# Designing a nanobody against an ArsR family regulator

The target is an ArsR family transcriptional regulator from Verrucomicrobiota, possibly a single domain of it.

Target sequence: MRRAESSENLTEQDLVHVYECFCDLSRLRILNLLMASPLCVCHLEQIIGPPQAKISRHLAYLKSHRMVTTQRYQNWSIYRIEARHSDLMQMQLKCLQDCTNELKVFKSDLALLKGMKADVGWIAKFVDGKPFKVPAKGGCS

Starting nanobody: QVQLVESGGALVQPGGSLRLSCAASGFFISLYASRWYRQAPGKEREWVAGMTAVLGDKSYEDSVKGRFTISRDDARNTVYLQMNSLKPEDTAVYYCNVGSGGEYWGQGTQVTVSS

Predicted structure:
């Protein structure tokens, strides 16, 4: 049974940490994109813009607050939204999702992601345990 | 907490149709990818269909393409599998699976296709 195993007692400090994660436009853009597809750092850089090191720092921050998780495949570090969120976190992510439908930068980000299917489509297959073929491009860090 | 409850499984004749439902509670289904799996007696569980979060891209196992359709109703927090032109080979327990890494599973609903 995997029900409720990731459920932690919520504290007021947990709520503060959630809003700290949201208090940066780059992190909101990262979260929005990862809600649509698991991705590597280089994919996020292609959409959001350089430098890749800044994106890596934001991902490390989000991971330390358990907003995202990472999974390795060969040289690829794949990031995705943490699946085991508290009810509070799910409410905040739903609110973000609803807001991004209305704001230009997030719509532009998703349009760019949609155009990258050839480059990133295999990642969702890998996460789902389906047959996949990695493009010839090198891994991301 | 998180629950996924499948329904709609039945005994049908070959060529028939069924619609399976997977009602989710304890989370918002729109945040995550949704998938259907099936398991026939004595066989390994196999992926049948999937739908990505946000963008809603759908994909299918080759043997069900053109016959099965996955869909989602975010307002009702429910995932569906419309199954048409059913064959005896489709006989299985069908499972709903949701989450970024597929962490949540339903209990399954039995579909039997028999002449």
């Amino acid at each position: 049974m995997r029900r409720a195993e990731s459920s932690e007692n919520l504290t007021e400090q947990d709520l503060v940490h959630v809003y700290e994660c949201f208090c940066d436009l780059s992190r909101l853009r990262i979260l929005n994109l990862l809600m649509a597809s698991p991705l590597c750092v280089c994919h996020l850089e292609q959409i959001i813009g350089p430098p890749q090191a800044k994106i890596s720092r934001h991902l490390a921050y989000l991971k330390s607050h358990r907003m995202v998780t990472t999974q390795r495949y060969q040289n690829w570090s794949i990031y995705r939204i943490e699946a085991r969120h508290s009810d509070l976190m799910q409410m905040q992510l739903k609110c973000l999702q609803d807001c991004t439908n209305e704001l230009k930068v997030f719509k532009s980000d998703l349009a760019l992601l949609k155009g990258m299917k050839a480059d990133v489509g295999w990642i969702a297959k890998f996460v789902d345990g389906k047959p996949f073929k990695v493009p010839a491009k090198g891994g991301c860090s | 907490q998180v629950q996924l409850v499948e329904s709609g499984g039945a005994l049908v004749q070959p060529g028939g149709s069924l619609r399976l439902s997977c009602a989710a509670s304890g989370f918002f289904i729109s945040l995550y990818a949704s998938r259907w799996y099936r398991q026939a007696p004595g066989k390994e569980r196999e992926w049948v269909a999937g739908m990505t979060a946000v963008l809603g891209d759908k994909s299918y196992e080759d043997s069900v393409k053109g016959r099965f359709t996955i869909s989602r109703d975010d307002a009702r927090n429910t995932v569906y599998l419309q199954m048409n032109s059913l064959k005896p080979e489709d006989t299985a327990v069908y499972y709903c699976n949701v989450g970024s890494g597929g962490e949540y599973w339903g209990q399954g609903t039995q579909v039997t296709v028999s002449s």

The site includes target helix residues such as Met35, Gln90, Gln97 and Leu113, and loop residues such as Ala83. Numbering is sequential along each chain, without an antibody scheme. All structures are models, and every verdict on binding is a prediction from them.

Each step makes substitutions in the nanobody and is compared with the reference, the best design so far.

## Step 1: Ser30His

What does histidine do here in CDR1?

Result: It is predicted to be harmful. Ser30 hydrogen-bonds to target Gln97 through backbone and side chain, whereas the bulkier variant cannot be placed reliably.

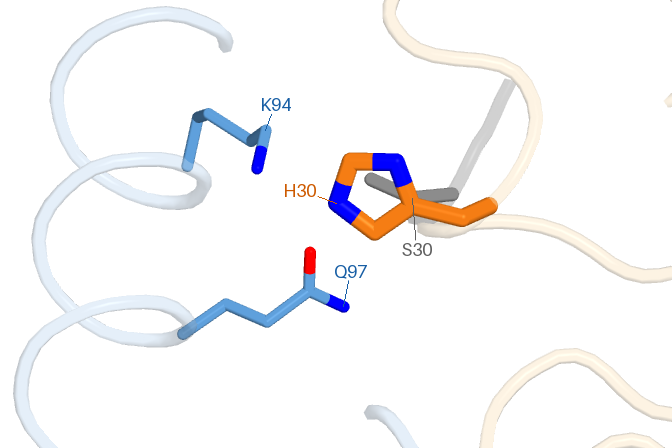
Ser30His laid onto the earlier pose, with the old side chain gray, the new one orange and target Lys94 and Gln97 blue. Dashes in these pictures mark polar contacts in a single prediction; the text follows the consensus of the predictions, so the two can differ.

## Step 2: Ser30Asn

And the smaller asparagine?

Result: This too is expected to reduce affinity. Its pose is uncertain, so hydrogen-bonding ability alone seems insufficient to replace serine beside target Gln97.

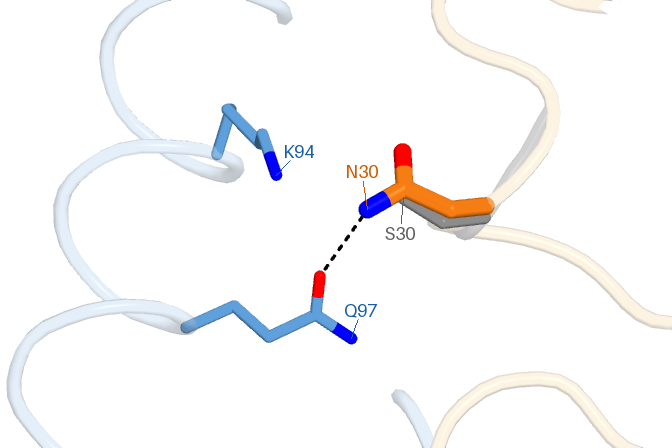
Ser30Asn with target Lys94 and Gln97.

## Step 3: Arg35His

How does histidine compare with arginine in CDR1?

Result: The substitution is expected to enhance affinity and joins the reference. A salt bridge to target Asp128 becomes a hydrogen bond, and binder Glu103 loosens from target Ala83. These contacts do not explain the gain.

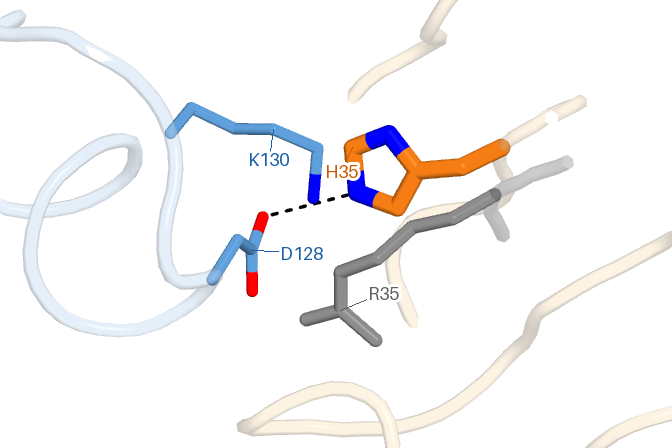
Arg35His with target Asp128 and Lys130.

## Step 4: Ser100Asn

What does an amide bring to CDR3?

Result: It is predicted to be harmless, without benefit, and is not kept. Serine rests against target Ala83 and its backbone bonds to Arg80; asparagine only grazes target Arg80 and Ile81.

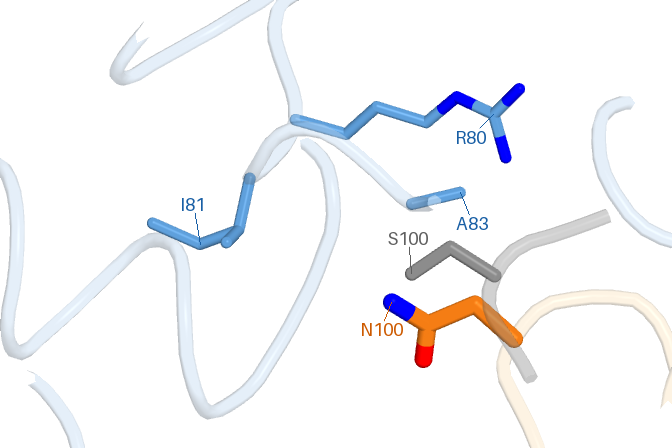
Ser100Asn with target Arg80, Ile81 and Ala83.

## Step 5: Gly101Phe

What happens when this CDR3 glycine gains a ring?

Result: Affinity is expected to fall sharply. Glycine skims target Arg80, Val127 and Asp128, while the variant has no dependable pose. The loop may need glycine's small size or flexibility.

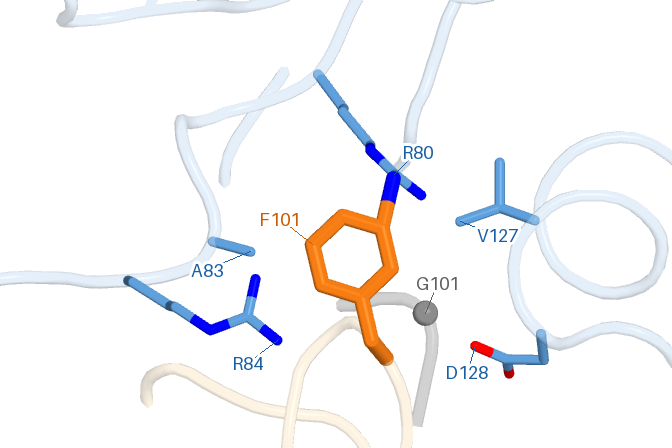
Gly101Phe with target Arg80, Val127 and Asp128.

## Step 6: Leu55Asn

How does a polar side chain fare here in CDR2?

Result: It is predicted to be very harmful. Leucine nestles against target Leu110, Leu113 and Lys114; with asparagine, no convincing complex emerges. An amide probably suits this greasy patch poorly.

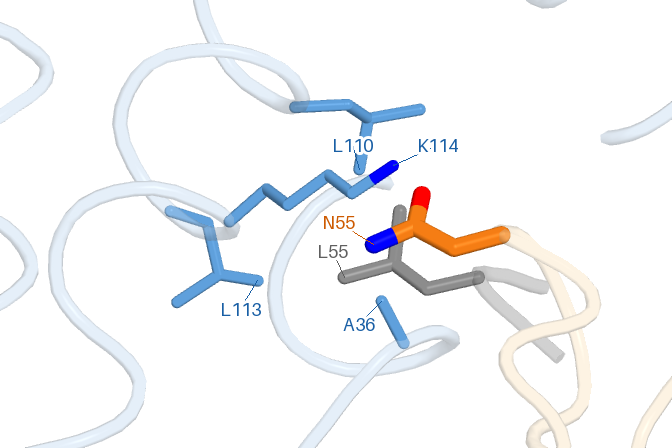
Leu55Asn with target Leu110, Leu113 and Lys114.

## Step 7: Gly26Phe, Val54Tyr and Glu103Phe

What about an aromatic ring in each CDR?

Result: Together they are expected to reduce affinity greatly. In the reference, Gly26's backbone bonds to target Gln90, Val54 meets target Met35, Ala36 and Leu110, and Glu103 brushes target Ala83 and Arg84. The variant's pose is unreliable, and no single substitution can be blamed.

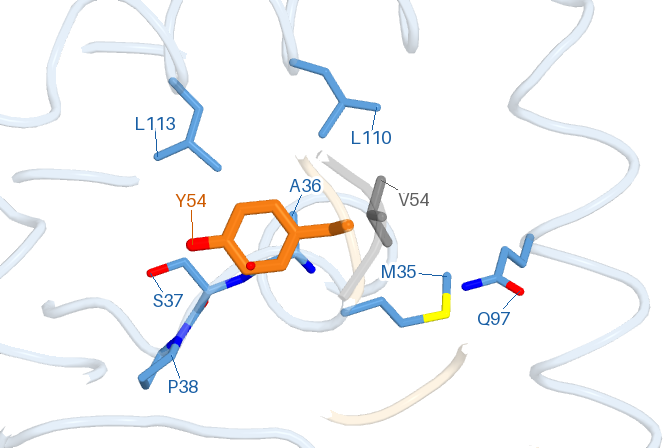
Val54Tyr laid onto the earlier pose, with target Met35, Ala36 and Leu110.

## Step 8: Tyr104Phe

Does this CDR3 hydroxyl matter?

Result: Its removal is predicted to be harmless, and the reference stands. Tyrosine only brushes target Ala83 and phenylalanine makes no lasting contact, so little seems at stake in this pose.

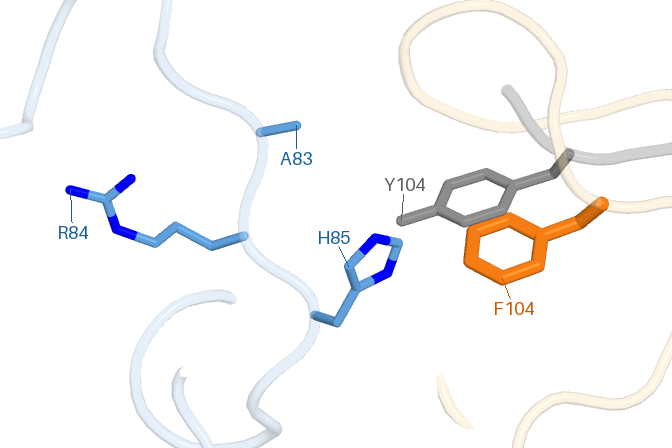
Tyr104Phe with target Ala83 and Arg84.

## Step 9: Leu31His

How does histidine serve in place of this CDR1 leucine?

Result: A large loss of affinity is expected. Leucine lies against target Gln90 and Leu93, while the variant's placement is uncertain. Partly burying a polar ring there may be costly.

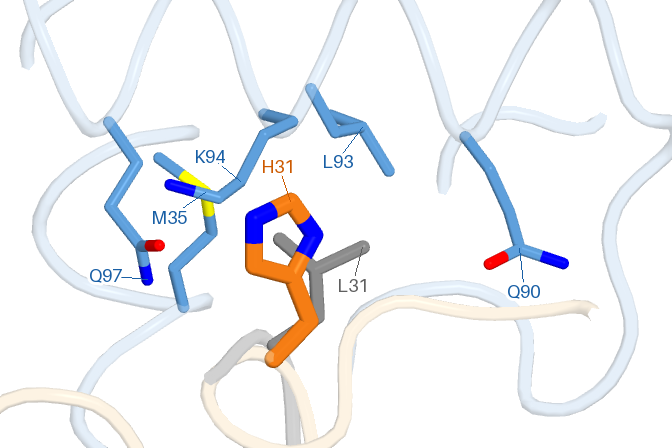
Leu31His laid onto the earlier pose, with target Gln90 and Leu93.

## Step 10: Phe27Leu, Ala33Leu and Ser100Asn

What do two CDR1 leucines do alongside the CDR3 asparagine?

Result: The trio is predicted to be helpful and becomes the reference. The pose shifts. Leu33 reaches target Pro38 and Ala124, where alanine had no steady contact, while position 27 stays peripheral. Asn100 leans on target Arg80 and bonds to the Ile81 backbone, and binder His35 bonds to the backbone of target Ala124.

Ser100Asn alone was neutral, so the gain probably needs at least one leucine, but we cannot divide the credit.

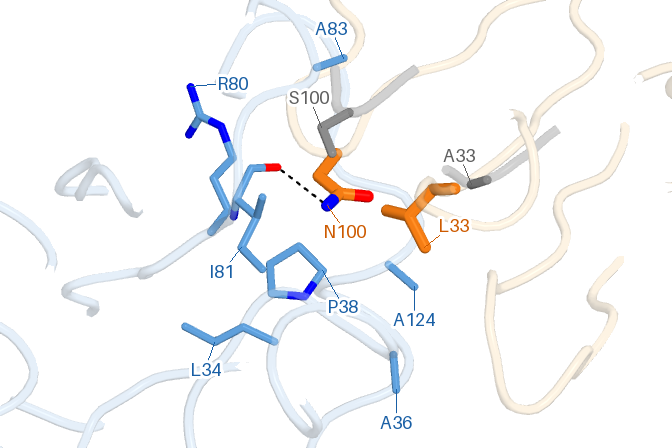
Ser100Asn and Ala33Leu with target Pro38, Arg80, Ile81 and Ala124.

## Step 11: Leu55Ile

What does moving a branch point do in CDR2?

Result: Isoleucine is expected to enhance affinity and is carried forward. It retains target Leu110, Leu113 and Lys114 and adds Ala36, while binder Leu33 and His35 gain target Phe126. Unlike asparagine, it preserves the nonpolar surface, apparently with a better fit.

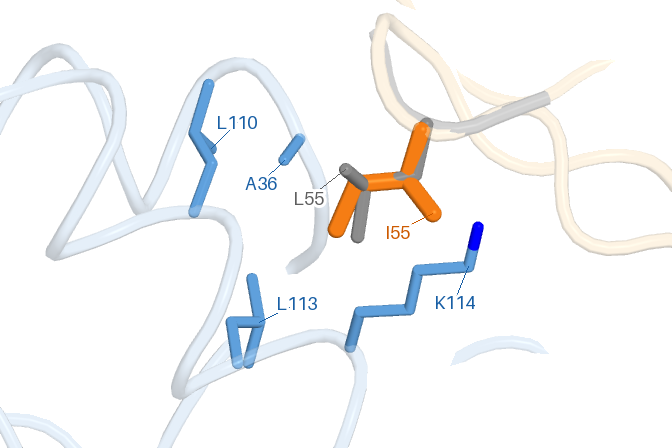
Leu55Ile with target Ala36, Leu110, Leu113 and Lys114.

## Step 12: Tyr104Arg

How does a positive charge fare in CDR3?

Result: It is predicted to be very harmful. Tyrosine now rests on target Ala83 and Arg84, but arginine finds no steady partner, perhaps repelled by Arg84. The pose shifts and the Phe126 contacts disappear, although binder Asp57 gains a salt bridge to target Lys117.

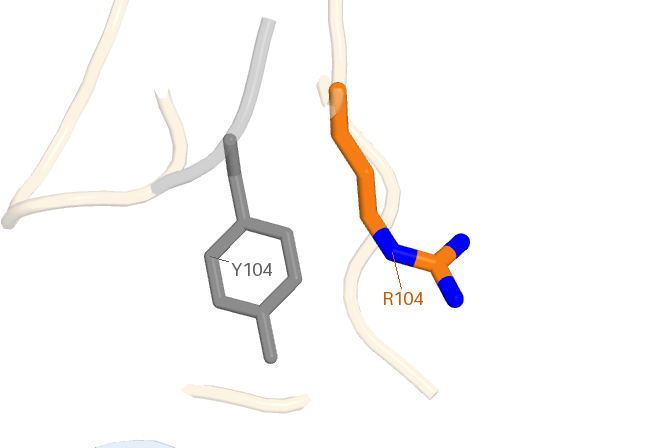
Tyr104Arg, with the old binder laid onto the new pose and no target residue close enough to draw.

## Step 13: His35Arg, Asn100Ser and Glu103Tyr

What follows from two reversions plus a CDR3 tyrosine?

Result: The combination is expected to reduce affinity severely. In the reference, His35 holds target Ala124 and Phe126, Asn100 holds target Pro38, Arg80 and Ile81, and Glu103 forms a salt bridge to target Arg80 and bonds with Ala83 and Arg84. The variant has no trustworthy pose, and the cause cannot be isolated.

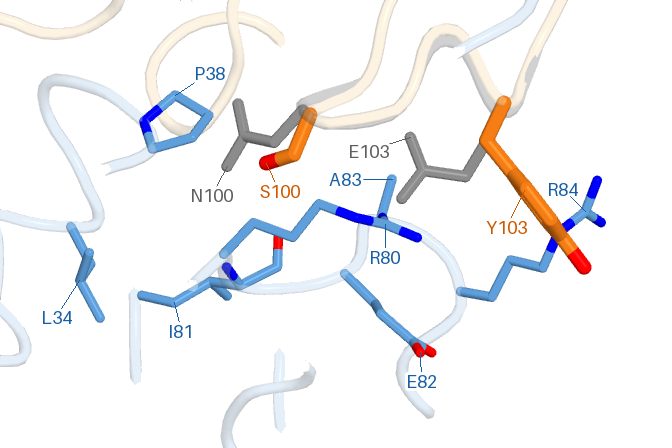
Glu103Tyr and Asn100Ser laid onto the earlier pose, with target Arg80, Ile81, Ala83 and Arg84.

## Step 14: Ser30Gln

What about a longer amide in CDR1?

Result: Glutamine is predicted to be harmful. It keeps serine's hydrogen bonds to target Gln97 and adds contact with Lys94, but binder Leu31 moves from Gln97 to Lys94. The extra bulk may unsettle its neighbor.

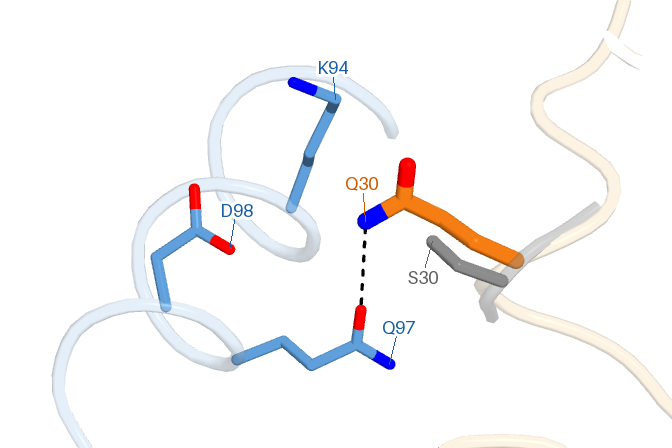
Ser30Gln with target Lys94 and Gln97.

## Step 15: Ala53Tyr

What does enlarging this CDR2 alanine do?

Result: It is expected to reduce affinity. Tyrosine spreads across target Met35 through Pro38 but loses alanine's backbone-to-backbone bond with Ala36. The pose shifts, and binder Leu33 leaves Pro38. Close backbone approach seems to matter more than added surface.

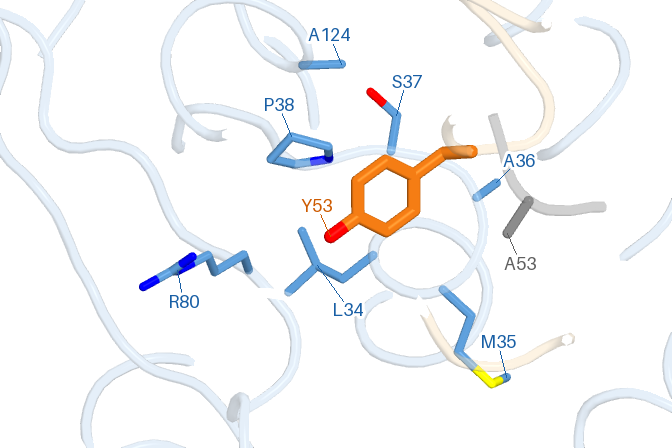
Ala53Tyr with target Met35, Ala36, Ser37 and Pro38.

## Step 16: Val54Gln

How does glutamine compare with this CDR2 valine?

Result: It is predicted to be helpful and enters the reference. Valine touches target Ala36 and Gln97; glutamine keeps Gln97 and bonds to the Asn32 backbone, plausibly thanks to its reach and polar tip. Target Lys114 also gains a bond to the backbone of binder Ile55 and a salt bridge with binder Asp57.

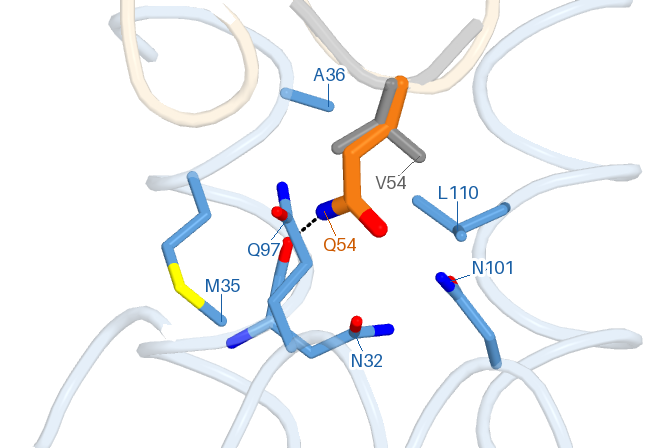
Val54Gln with target Asn32, Ala36 and Gln97.

## Step 17: Ser30Tyr

What happens when this CDR1 hydroxyl sits on a ring?

Result: A steep drop in affinity is expected. Tyrosine lies against target Lys94 and forfeits the hydrogen bonds to Gln97, while binder Leu31 also leaves Gln97. All the replacements tried here exceed serine in size, suggesting limited room.

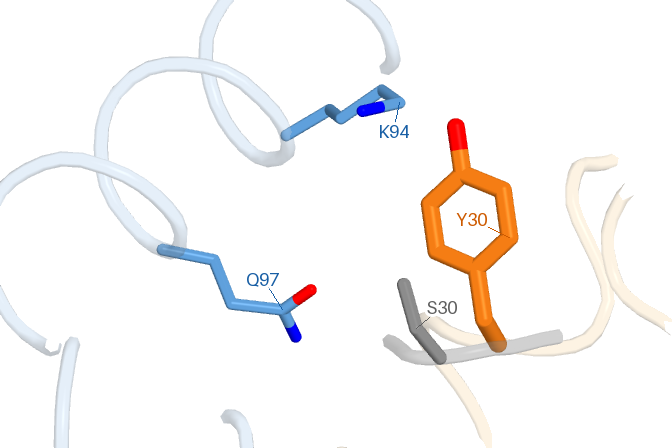
Ser30Tyr with target Lys94 and Gln97.

## Step 18: Gln54Leu, Gly101Asn and Glu103Tyr

How do these CDR2 and CDR3 substitutions fare together?

Result: They are predicted to be very harmful. Leu54 touches target Ala36, Gln97 and Leu110 but lacks the Asn32 bond. Asn101 loses glycine's light contacts, and Tyr103 meets target Arg84 without glutamate's hydrogen bonds. Contacts with target Phe126 also vanish. Any of the three could contribute.

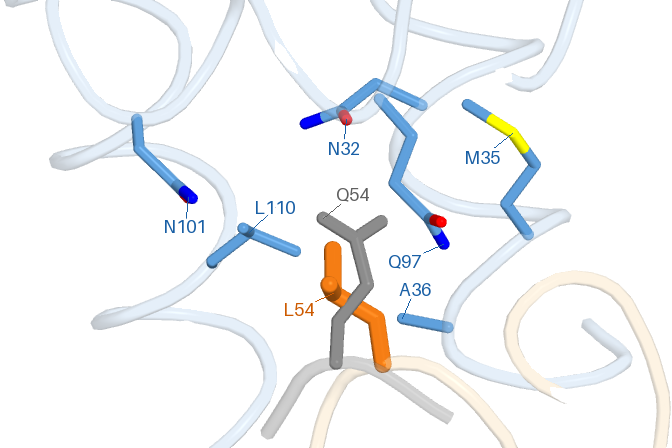
Gln54Leu with target Asn32, Ala36, Gln97 and Leu110.

## What this target wants

The best design comes from step 16 and carries Phe27Leu, Ala33Leu, Arg35His, Val54Gln, Leu55Ile and Ser100Asn. Its interface is modelled with confidence, and it is expected to bind far better than the start.

Final nanobody: QVQLVESGGALVQPGGSLRLSCAASGLFISLYLSHWYRQAPGKEREWVAGMTAQIGDKSYEDSVKGRFTISRDDARNTVYLQMNSLKPEDTAVYYCNVGNGGEYWGQGTQVTVSS

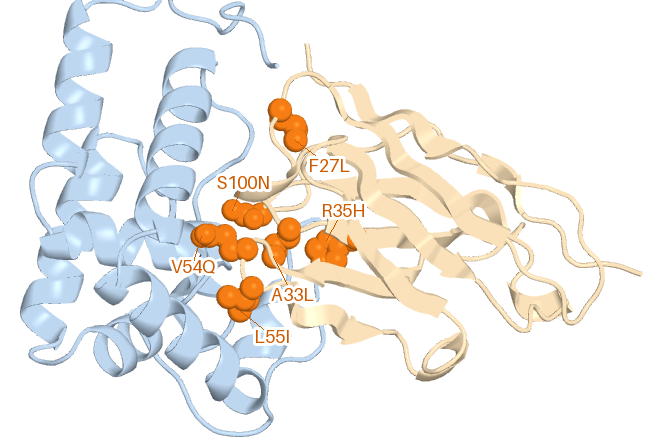
The final complex, with the target pale blue, the binder pale orange and side chains differing from the start as orange spheres.

In CDR1, the predictions favor small Ser30 bonding to target Gln97, nonpolar Leu31 against target Leu93, and His35 beside target Ala124 and Phe126. Leu33 adds packing, though it was never tested alone, and the backbones of Gly26 and Phe28 hold target Gln90.

In CDR2, they favor small Ala53 against target Ala36, polar Gln54 reaching the backbone of target Asn32, and hydrophobic Ile55 on target Leu110 and Leu113. In CDR3, the best model keeps Asn100 and Glu103 bonded to the target backbone between Ile81 and Arg84, with glycine at 101 and an aromatic ring at 104.

The predictions argue against added bulk at binder positions 30, 53 and 101, polar side chains at 31 and 55, and arginine at 104. Replacing Glu103 with an aromatic residue also looks risky, although that evidence comes only from combined substitutions.